Antibody mutations at a loop and helix of a halobacterial output domain

The surface covered by the binder comprised an acidic loop, its flanking strands, and a neighboring helix with the loop that follows it. It belonged to an archaeal target, a halobacterial output domain-containing protein.

Target sequence: MTDDSEAPADTFGVSIGVDDDALRFLVHVPSNLTAPWDDRDAFQRLVEEAVWERLDRERTLGAVGRVADAGERVELGTVTLTPDGTVVDHDLSLPET

Starting antibody Fv: VH: QVQLQESGPGLVKPSETLSLTCTVSGFDVLKRTWHWVRQAPGKGLEWLGVINFKRKTIYNTPFTSRLTISVDTSKNQFSLKLSSVTAADTAVYYCARLGGRALDHWGQGTLVTVSS VL: EIVLTQSPDFQSVTPKEKVTITCRASQSIGTKLHWYQQKPDQSPKLLIKHASTLQSGIPSRFSGSGSGTDFTLTINSLEAEDAATYYCQQYGDKRRTFGQGTKLEIK

A model of the two together, with the target as the first chain:
Amino acid sequence: MTDDSEAPADTFGVSIGVDDDALRFLVHVPSNLTAPWDDRDAFQRLVEEAVWERLDRERTLGAVGRVADAGERVELGTVTLTPDGTVVDHDLSLPET
Amino acid sequence: QVQLQESGPGLVKPSETLSLTCTVSGFDVLKRTWHWVRQAPGKGLEWLGVINFKRKTIYNTPFTSRLTISVDTSKNQFSLKLSSVTAADTAVYYCARLGGRALDHWGQGTLVTVSS
Amino acid sequence: EIVLTQSPDFQSVTPKEKVTITCRASQSIGTKLHWYQQKPDQSPKLLIKHASTLQSGIPSRFSGSGSGTDFTLTINSLEAEDAATYYCQQYGDKRRTFGQGTKLEIK
């Protein structure tokens, strides 16, 4: 088997949590990370950046606010990235209104 | 880390529109609920209104015909417009962030004087 | 409109004394009341949330109590730096209101 990994990557789930007064960007971390991440804040920021490079931030957050009530979460999909911030795959969609 | 800064003209003529902007640093303006509060010189705090993360606004009753609160996503700002001002609108204007149902972060305030 | 009436409007106080400020709501608001402190030439600062929950970073000499229509802010052993104006704010209605304020000065 050839070594086809250039850098290990991990796949993160992404959702928007709705609170009474705010929206929260939520990253679902896989049970086993394969890449050497520095800390939790490193992948949290990189995942959010990757999402907003691919989904319209205003349109996405607006749609979440319309479709969900406090206590609910709206799934956006997944992002696969390396610790240096390279996005190797993604499956993201706007929430349906 | 969250910082709020009010900006706008310090002097506005009677009958014109007072326009202020609150620049938000350290947080995404689209993810929170934002308030405007004012304080006339020597007087107490007066709640003006709110814009929530769903873009819904609620204004204090005396201001419903004159007040507009809005968000500018490209500049990470929210703003206040108060039309048909009089000397009674002379005040320090504060922007504030809602957290835990309370105003947990406030700007420094900016004085707006309504005078000829 | 929910009107909040604070008492007293003004109080001259001695350091280390216990100070009590009241806020009365024109209708029941449960515990949906906050307290703010404003020192001269400064922005308001959140002290107490939900009638009785101390905000992070606020000294433990501050406490709040009450529910329904009658609420109290207490300063146990006043410090000189507590000279300020204190405001209650209700969120029992979608339109918020502040009390008229209580000014504390040091004797």

Binder residues are marked HC (heavy chain) or LC (light chain) and numbered sequentially along each chain. All structures and binding outcomes here were computed, and none was measured.

1. HC aspartate 28 to proline and threonine 33 to isoleucine in CDR-H1, with phenylalanine 53 to leucine in CDR-H2, lowered predicted affinity. Neither this design nor the start could be placed reliably on the target, so contacts offered no explanation. The start remained the running best.

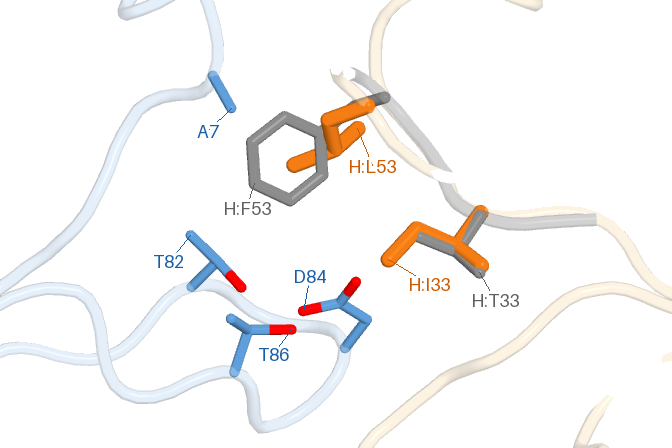
HC phenylalanine 53 to leucine and threonine 33 to isoleucine, with old side chains (gray) overlaid on new (orange) and target Ala7, Thr82, Asp84 and Thr86 in blue. Throughout, dashed lines are the polar contacts of just the one model drawn; the discussion ignores those that don't recur across predictions.

2. With HC phenylalanine 53 to proline, predicted affinity fell. Proline removed an aromatic ring and constrained the backbone, but the binding geometry was too uncertain to show which mattered.

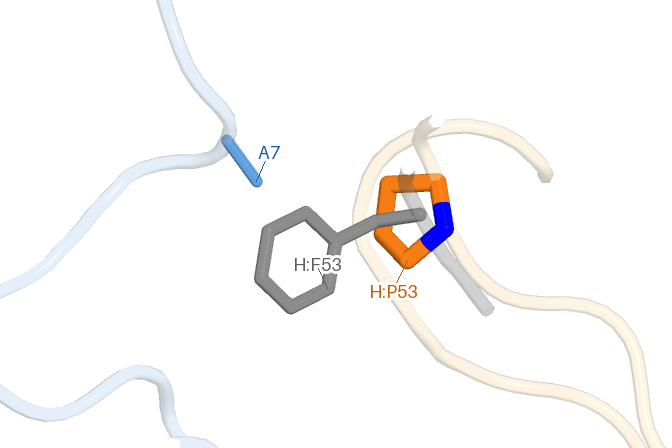
HC phenylalanine 53 to proline, overlaid, with target Ala7.

3. HC lysine 31 to tryptophan, in CDR-H1, reduced predicted affinity. A flexible cation became a bulky, rigid aromatic, and no dependable pose emerged.

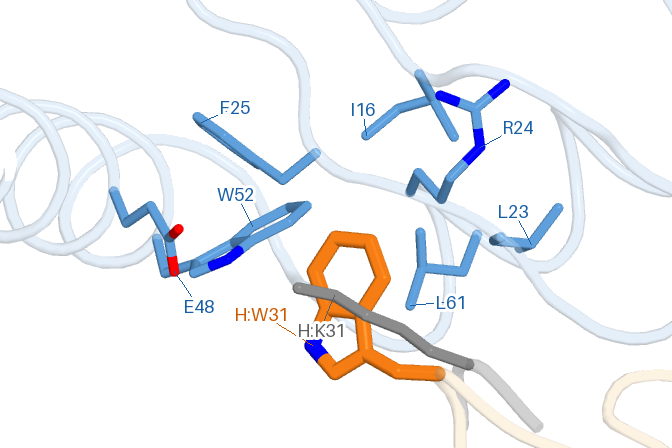
HC lysine 31 to tryptophan, with target Leu23, Phe25, Glu48 and Leu61.

4. HC leucine 30 to lysine and lysine 31 to arginine in CDR-H1 accompanied lysine 54 to glutamine in CDR-H2, and predicted affinity fell. Positive charge shifted between the loops, but the pose stayed unresolved and no single mutation could be blamed.

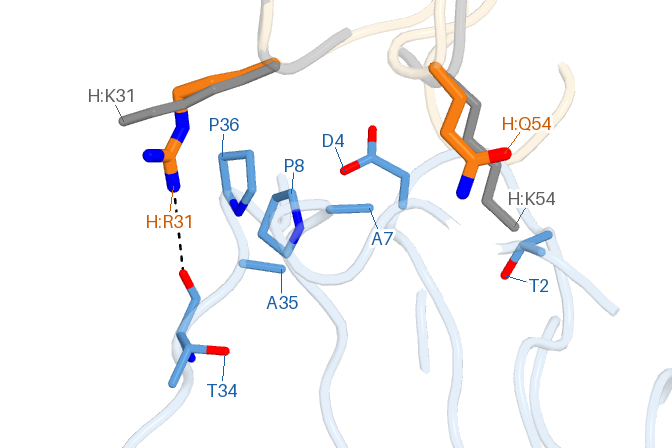
HC lysine 31 to arginine and lysine 54 to glutamine, overlaid, with target Asp4, Ala7, Pro8 and Thr34.

5. Combining HC aspartate 28 to tyrosine, phenylalanine 53 to tyrosine and glycine 100 to isoleucine lowered predicted affinity. Each heavy-chain CDR gained bulk, with effects that could not be separated.

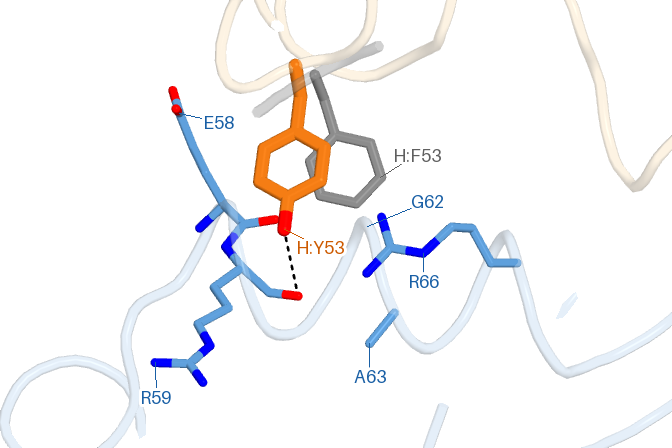
HC phenylalanine 53 to tyrosine, overlaid, with target Glu58, Arg59, Gly62 and Arg66.

6. HC phenylalanine 53 to leucine, made alone, brought predicted affinity down. Leucine is also hydrophobic, which suggested that the ring's size or shape mattered, although no reliable contacts confirmed this.

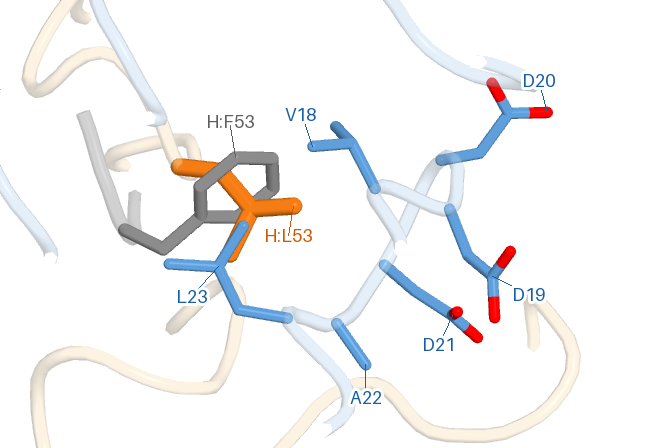
HC phenylalanine 53 to leucine, with target Val18 through Leu23.

7. After HC threonine 33 to serine, predicted affinity fell. The hydroxyl survived, so the missing methyl group may have supported packing or loop shape.

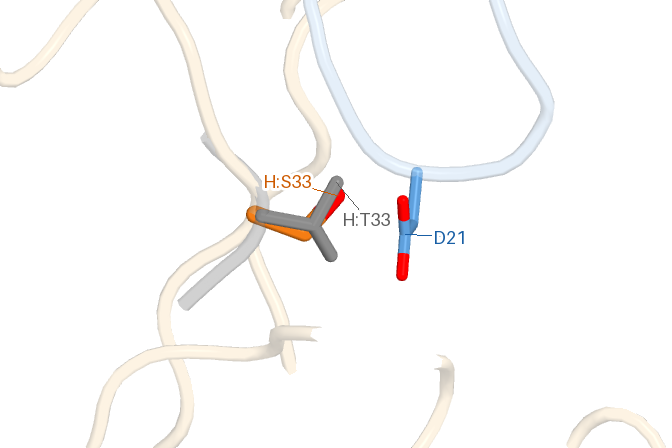
HC threonine 33 to serine, with target Asp21.

8. HC phenylalanine 53 to histidine lowered predicted affinity. A smaller, more polar ring apparently could not replace the phenyl group, though the binder's placement remained uncertain.

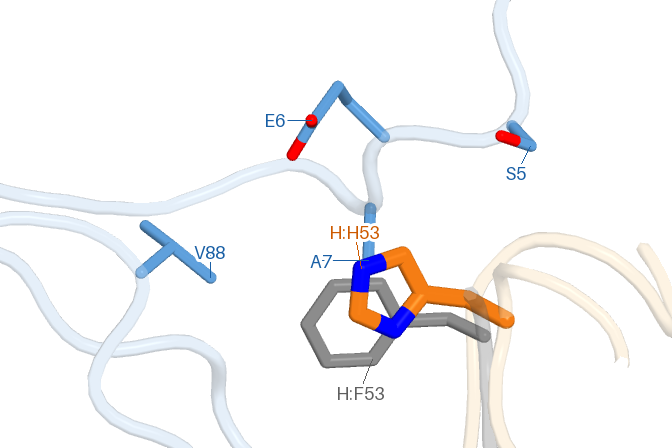
HC phenylalanine 53 to histidine, overlaid, with target Ser5, Glu6, Ala7 and Val88.

9. Mutating HC leucine 30 to isoleucine decreased predicted affinity. Only the branch point moved, hinting at a sensitivity to side-chain shape.

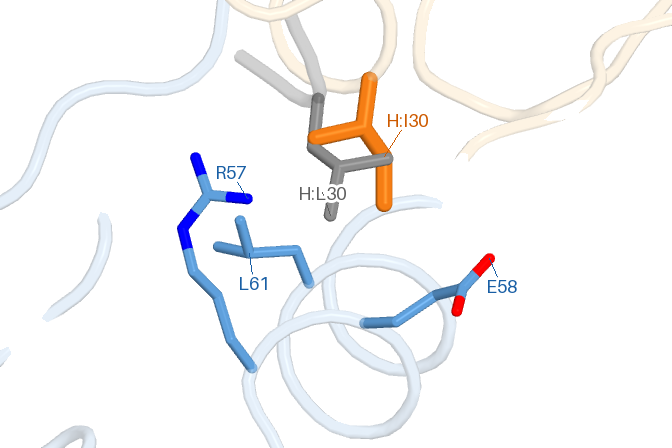
HC leucine 30 to isoleucine, with target Arg57, Glu58 and Leu61.

10. HC arginine 101 to histidine, in CDR-H3, left predicted affinity about level. Exchanging a long cation for a mostly neutral ring did not settle the pose, and the mutation was not kept.

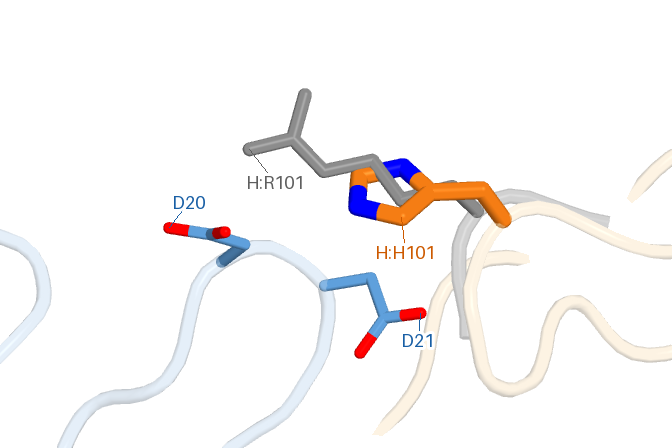
HC arginine 101 to histidine, with target Asp20 and Asp21.

11. With HC aspartate 28 to tyrosine alone, predicted affinity fell. A small acid gave way to a large neutral ring, again without interpretable contacts. The start was still the running best.

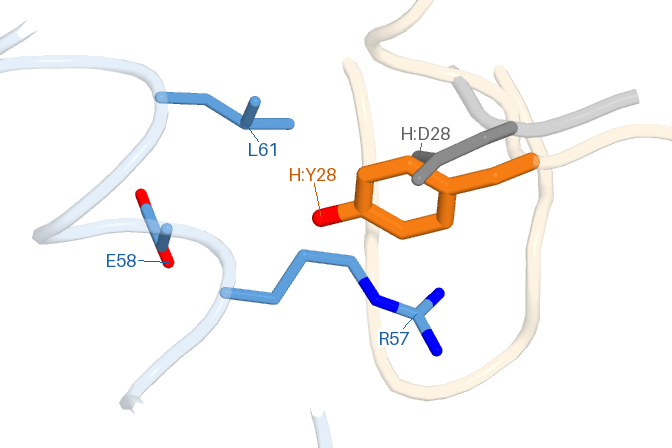
HC aspartate 28 to tyrosine, with target Arg57, Glu58 and Leu61.

12. HC arginine 32 to glutamine, in CDR-H1, raised predicted affinity, and this design became the running best. The binder could now be placed on the target, with HC Gln32 only grazing target Asp21 and Ala22. Such light contact did not explain the gain, and removing a cation beside an acidic loop ran against simple charge matching. The shorter side chain may have let CDR-H1 settle against the target.

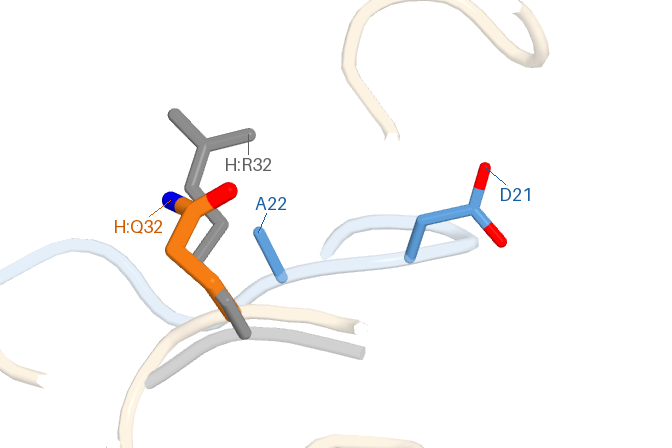
HC arginine 32 to glutamine, with target Asp21 and Ala22.

13. On mutation of HC lysine 31 to methionine, predicted affinity rose, giving a new running best. The lysine had formed a salt bridge with target Glu48 and rested against target Leu23 and Leu61. Methionine gave up the bridge but preserved that packing and a main-chain hydrogen bond with target Leu23, while also reaching target Arg24 and Phe25. An unfavorable approach between HC Asp28 and target Glu48 disappeared as well. This largely nonpolar patch probably suited a flexible hydrophobic chain. Tryptophan may have been too bulky, although it was tried only in the starting background.

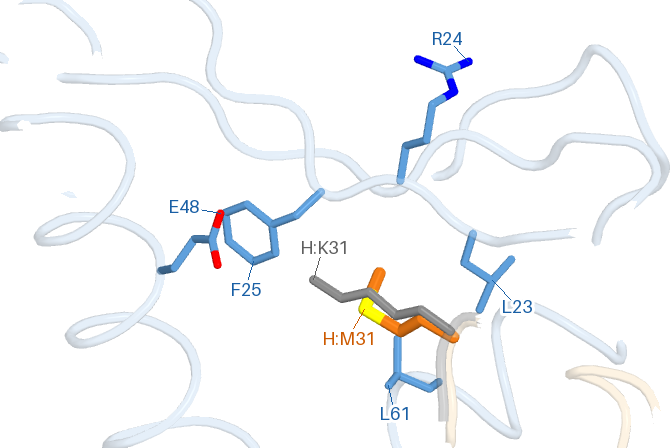
HC lysine 31 to methionine, with target Leu23, Arg24, Phe25, Glu48 and Leu61.

14. HC lysine 54 to arginine and isoleucine 58 to threonine in CDR-H2, together with arginine 101 to histidine, raised predicted affinity. All three were carried into the running best. HC Lys54 had simply lain against target Gly65, whereas arginine also donated hydrogen bonds to the backbone of target Gly65 and Ala68. HC His101 traded the former salt bridge with target Asp21 for packing and a hydrogen bond with target Asp20, while its backbone still bonded to that same Asp21. Neither residue at HC position 58 touched the target consistently. This design alone could not apportion the gain.

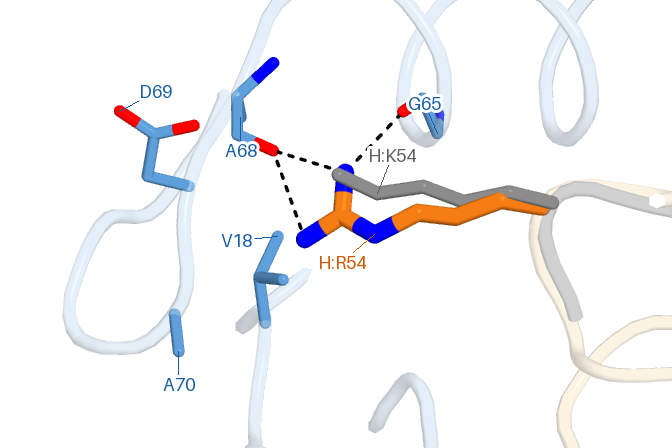
HC lysine 54 to arginine, with target Val18, Gly65, Ala68, Asp69 and Ala70.

15. HC phenylalanine 53 to valine caused a large fall in predicted affinity and was discarded. The ring had covered target Val18, Asp21, Ala22 and Leu23, of which valine reached only Ala22 and Leu23. HC His101 also lost its hold on target Asp20, and the backbone of framework residue HC Thr73 lost its hydrogen bond to target Arg57. New packing of HC Thr33 against target Asp21 did not compensate. The ring therefore seemed to help seat the wider interface.

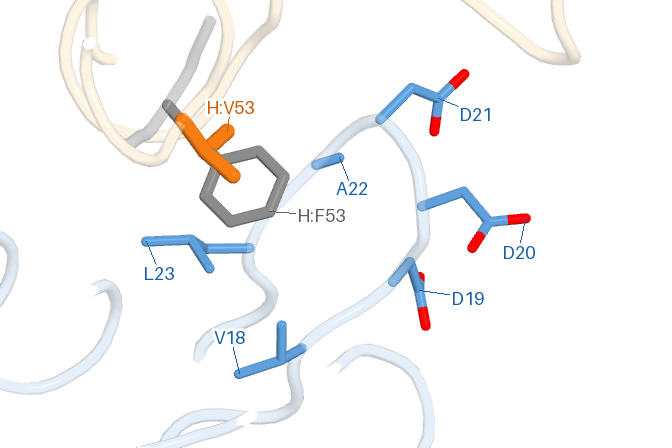
HC phenylalanine 53 to valine, with target Val18 through Leu23.

16. When HC threonine 33 to aspartate, phenylalanine 53 to leucine and glycine 99 to tyrosine were combined, predicted affinity fell steeply. No reliable pose remained, and the running best stood. HC Thr33 had bonded to the backbone of target Asp21 through both its main chain and its hydroxyl, so an aspartate there could have been repelled by the acidic loop. HC Gly99, in CDR-H3, had just brushed the same residue, perhaps leaving little room for tyrosine. The HC Phe53 ring was removed too, so the cause could not be isolated.

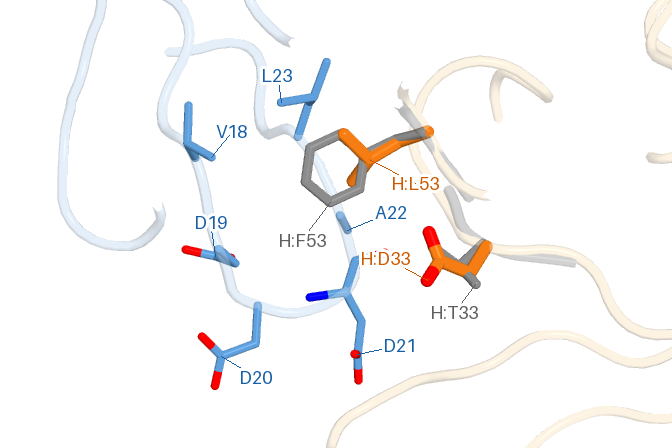
HC phenylalanine 53 to leucine and threonine 33 to aspartate, overlaid on the earlier pose, with target Val18 through Leu23.

17. Reverting HC arginine 54 to lysine lowered predicted affinity, so arginine was retained. Lysine still touched target Gly65 but lacked the hydrogen bonds to the backbone of target Gly65 and Ala68. Nearby, HC Arg55 switched from bonding the backbone of target Glu58 to forming a salt bridge with it. Because charge was conserved, the result pointed to the guanidinium group's ability to engage carbonyls at the helix end, and it supported a contribution from HC Arg54 in design 14.

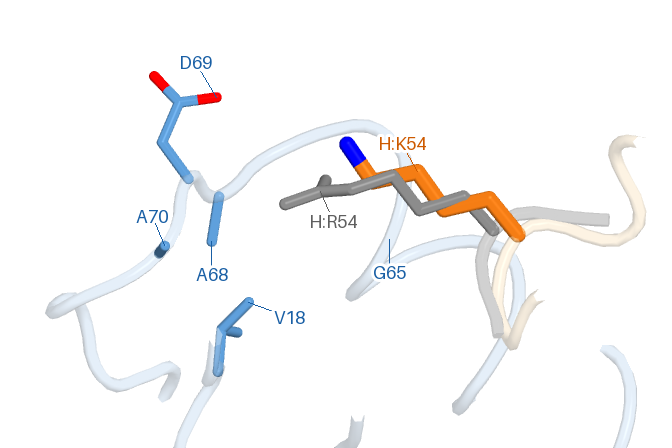
HC arginine 54 to lysine, with target Val18, Gly65, Ala68, Asp69 and Ala70.

Design 14 was the best overall, with predicted affinity far above the start and an interface modelled with moderate confidence. It carried HC Met31, Gln32, Arg54, Thr58 and His101, with the LC unchanged.

Final sequences: VH: QVQLQESGPGLVKPSETLSLTCTVSGFDVLMQTWHWVRQAPGKGLEWLGVINFRRKTTYNTPFTSRLTISVDTSKNQFSLKLSSVTAADTAVYYCARLGGHALDHWGQGTLVTVSS VL: EIVLTQSPDFQSVTPKEKVTITCRASQSIGTKLHWYQQKPDQSPKLLIKHASTLQSGIPSRFSGSGSGTDFTLTINSLEAEDAATYYCQQYGDKRRTFGQGTKLEIK

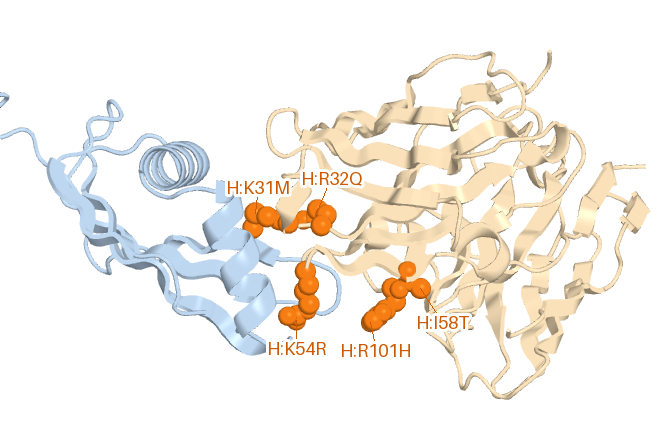
The whole final complex, with the target pale blue, the binder pale orange and side chains that differ from the start as orange spheres.

The predictions favored a binder that engaged this target through its heavy chain. On the target's loop and strands, they preferred a phenyl ring at HC 53, a flexible hydrophobic chain at HC 31 and threonine at HC 33, with glutamine rather than arginine at HC 32. At the helix end, they preferred arginine at HC 54 for its backbone hydrogen bonds. Along the helix, HC Asp28 paired with target Arg57, HC Leu30 lay against target Arg57, Glu58 and Leu61, and HC Arg55 and Thr73 added hydrogen bonds. HC Leu98, Gly100 and His101 met the acidic loop, although no separate benefit was shown for that histidine or for HC Thr58.

The predictions disfavored smaller or more polar residues at HC 53, large aromatics at HC 28 or 31, and even the conservative substitutes isoleucine at HC 30, serine at HC 33 and lysine at HC 54. Despite the site's acidity, close packing and backbone hydrogen bonds appeared to be better guides to predicted affinity than positive charge.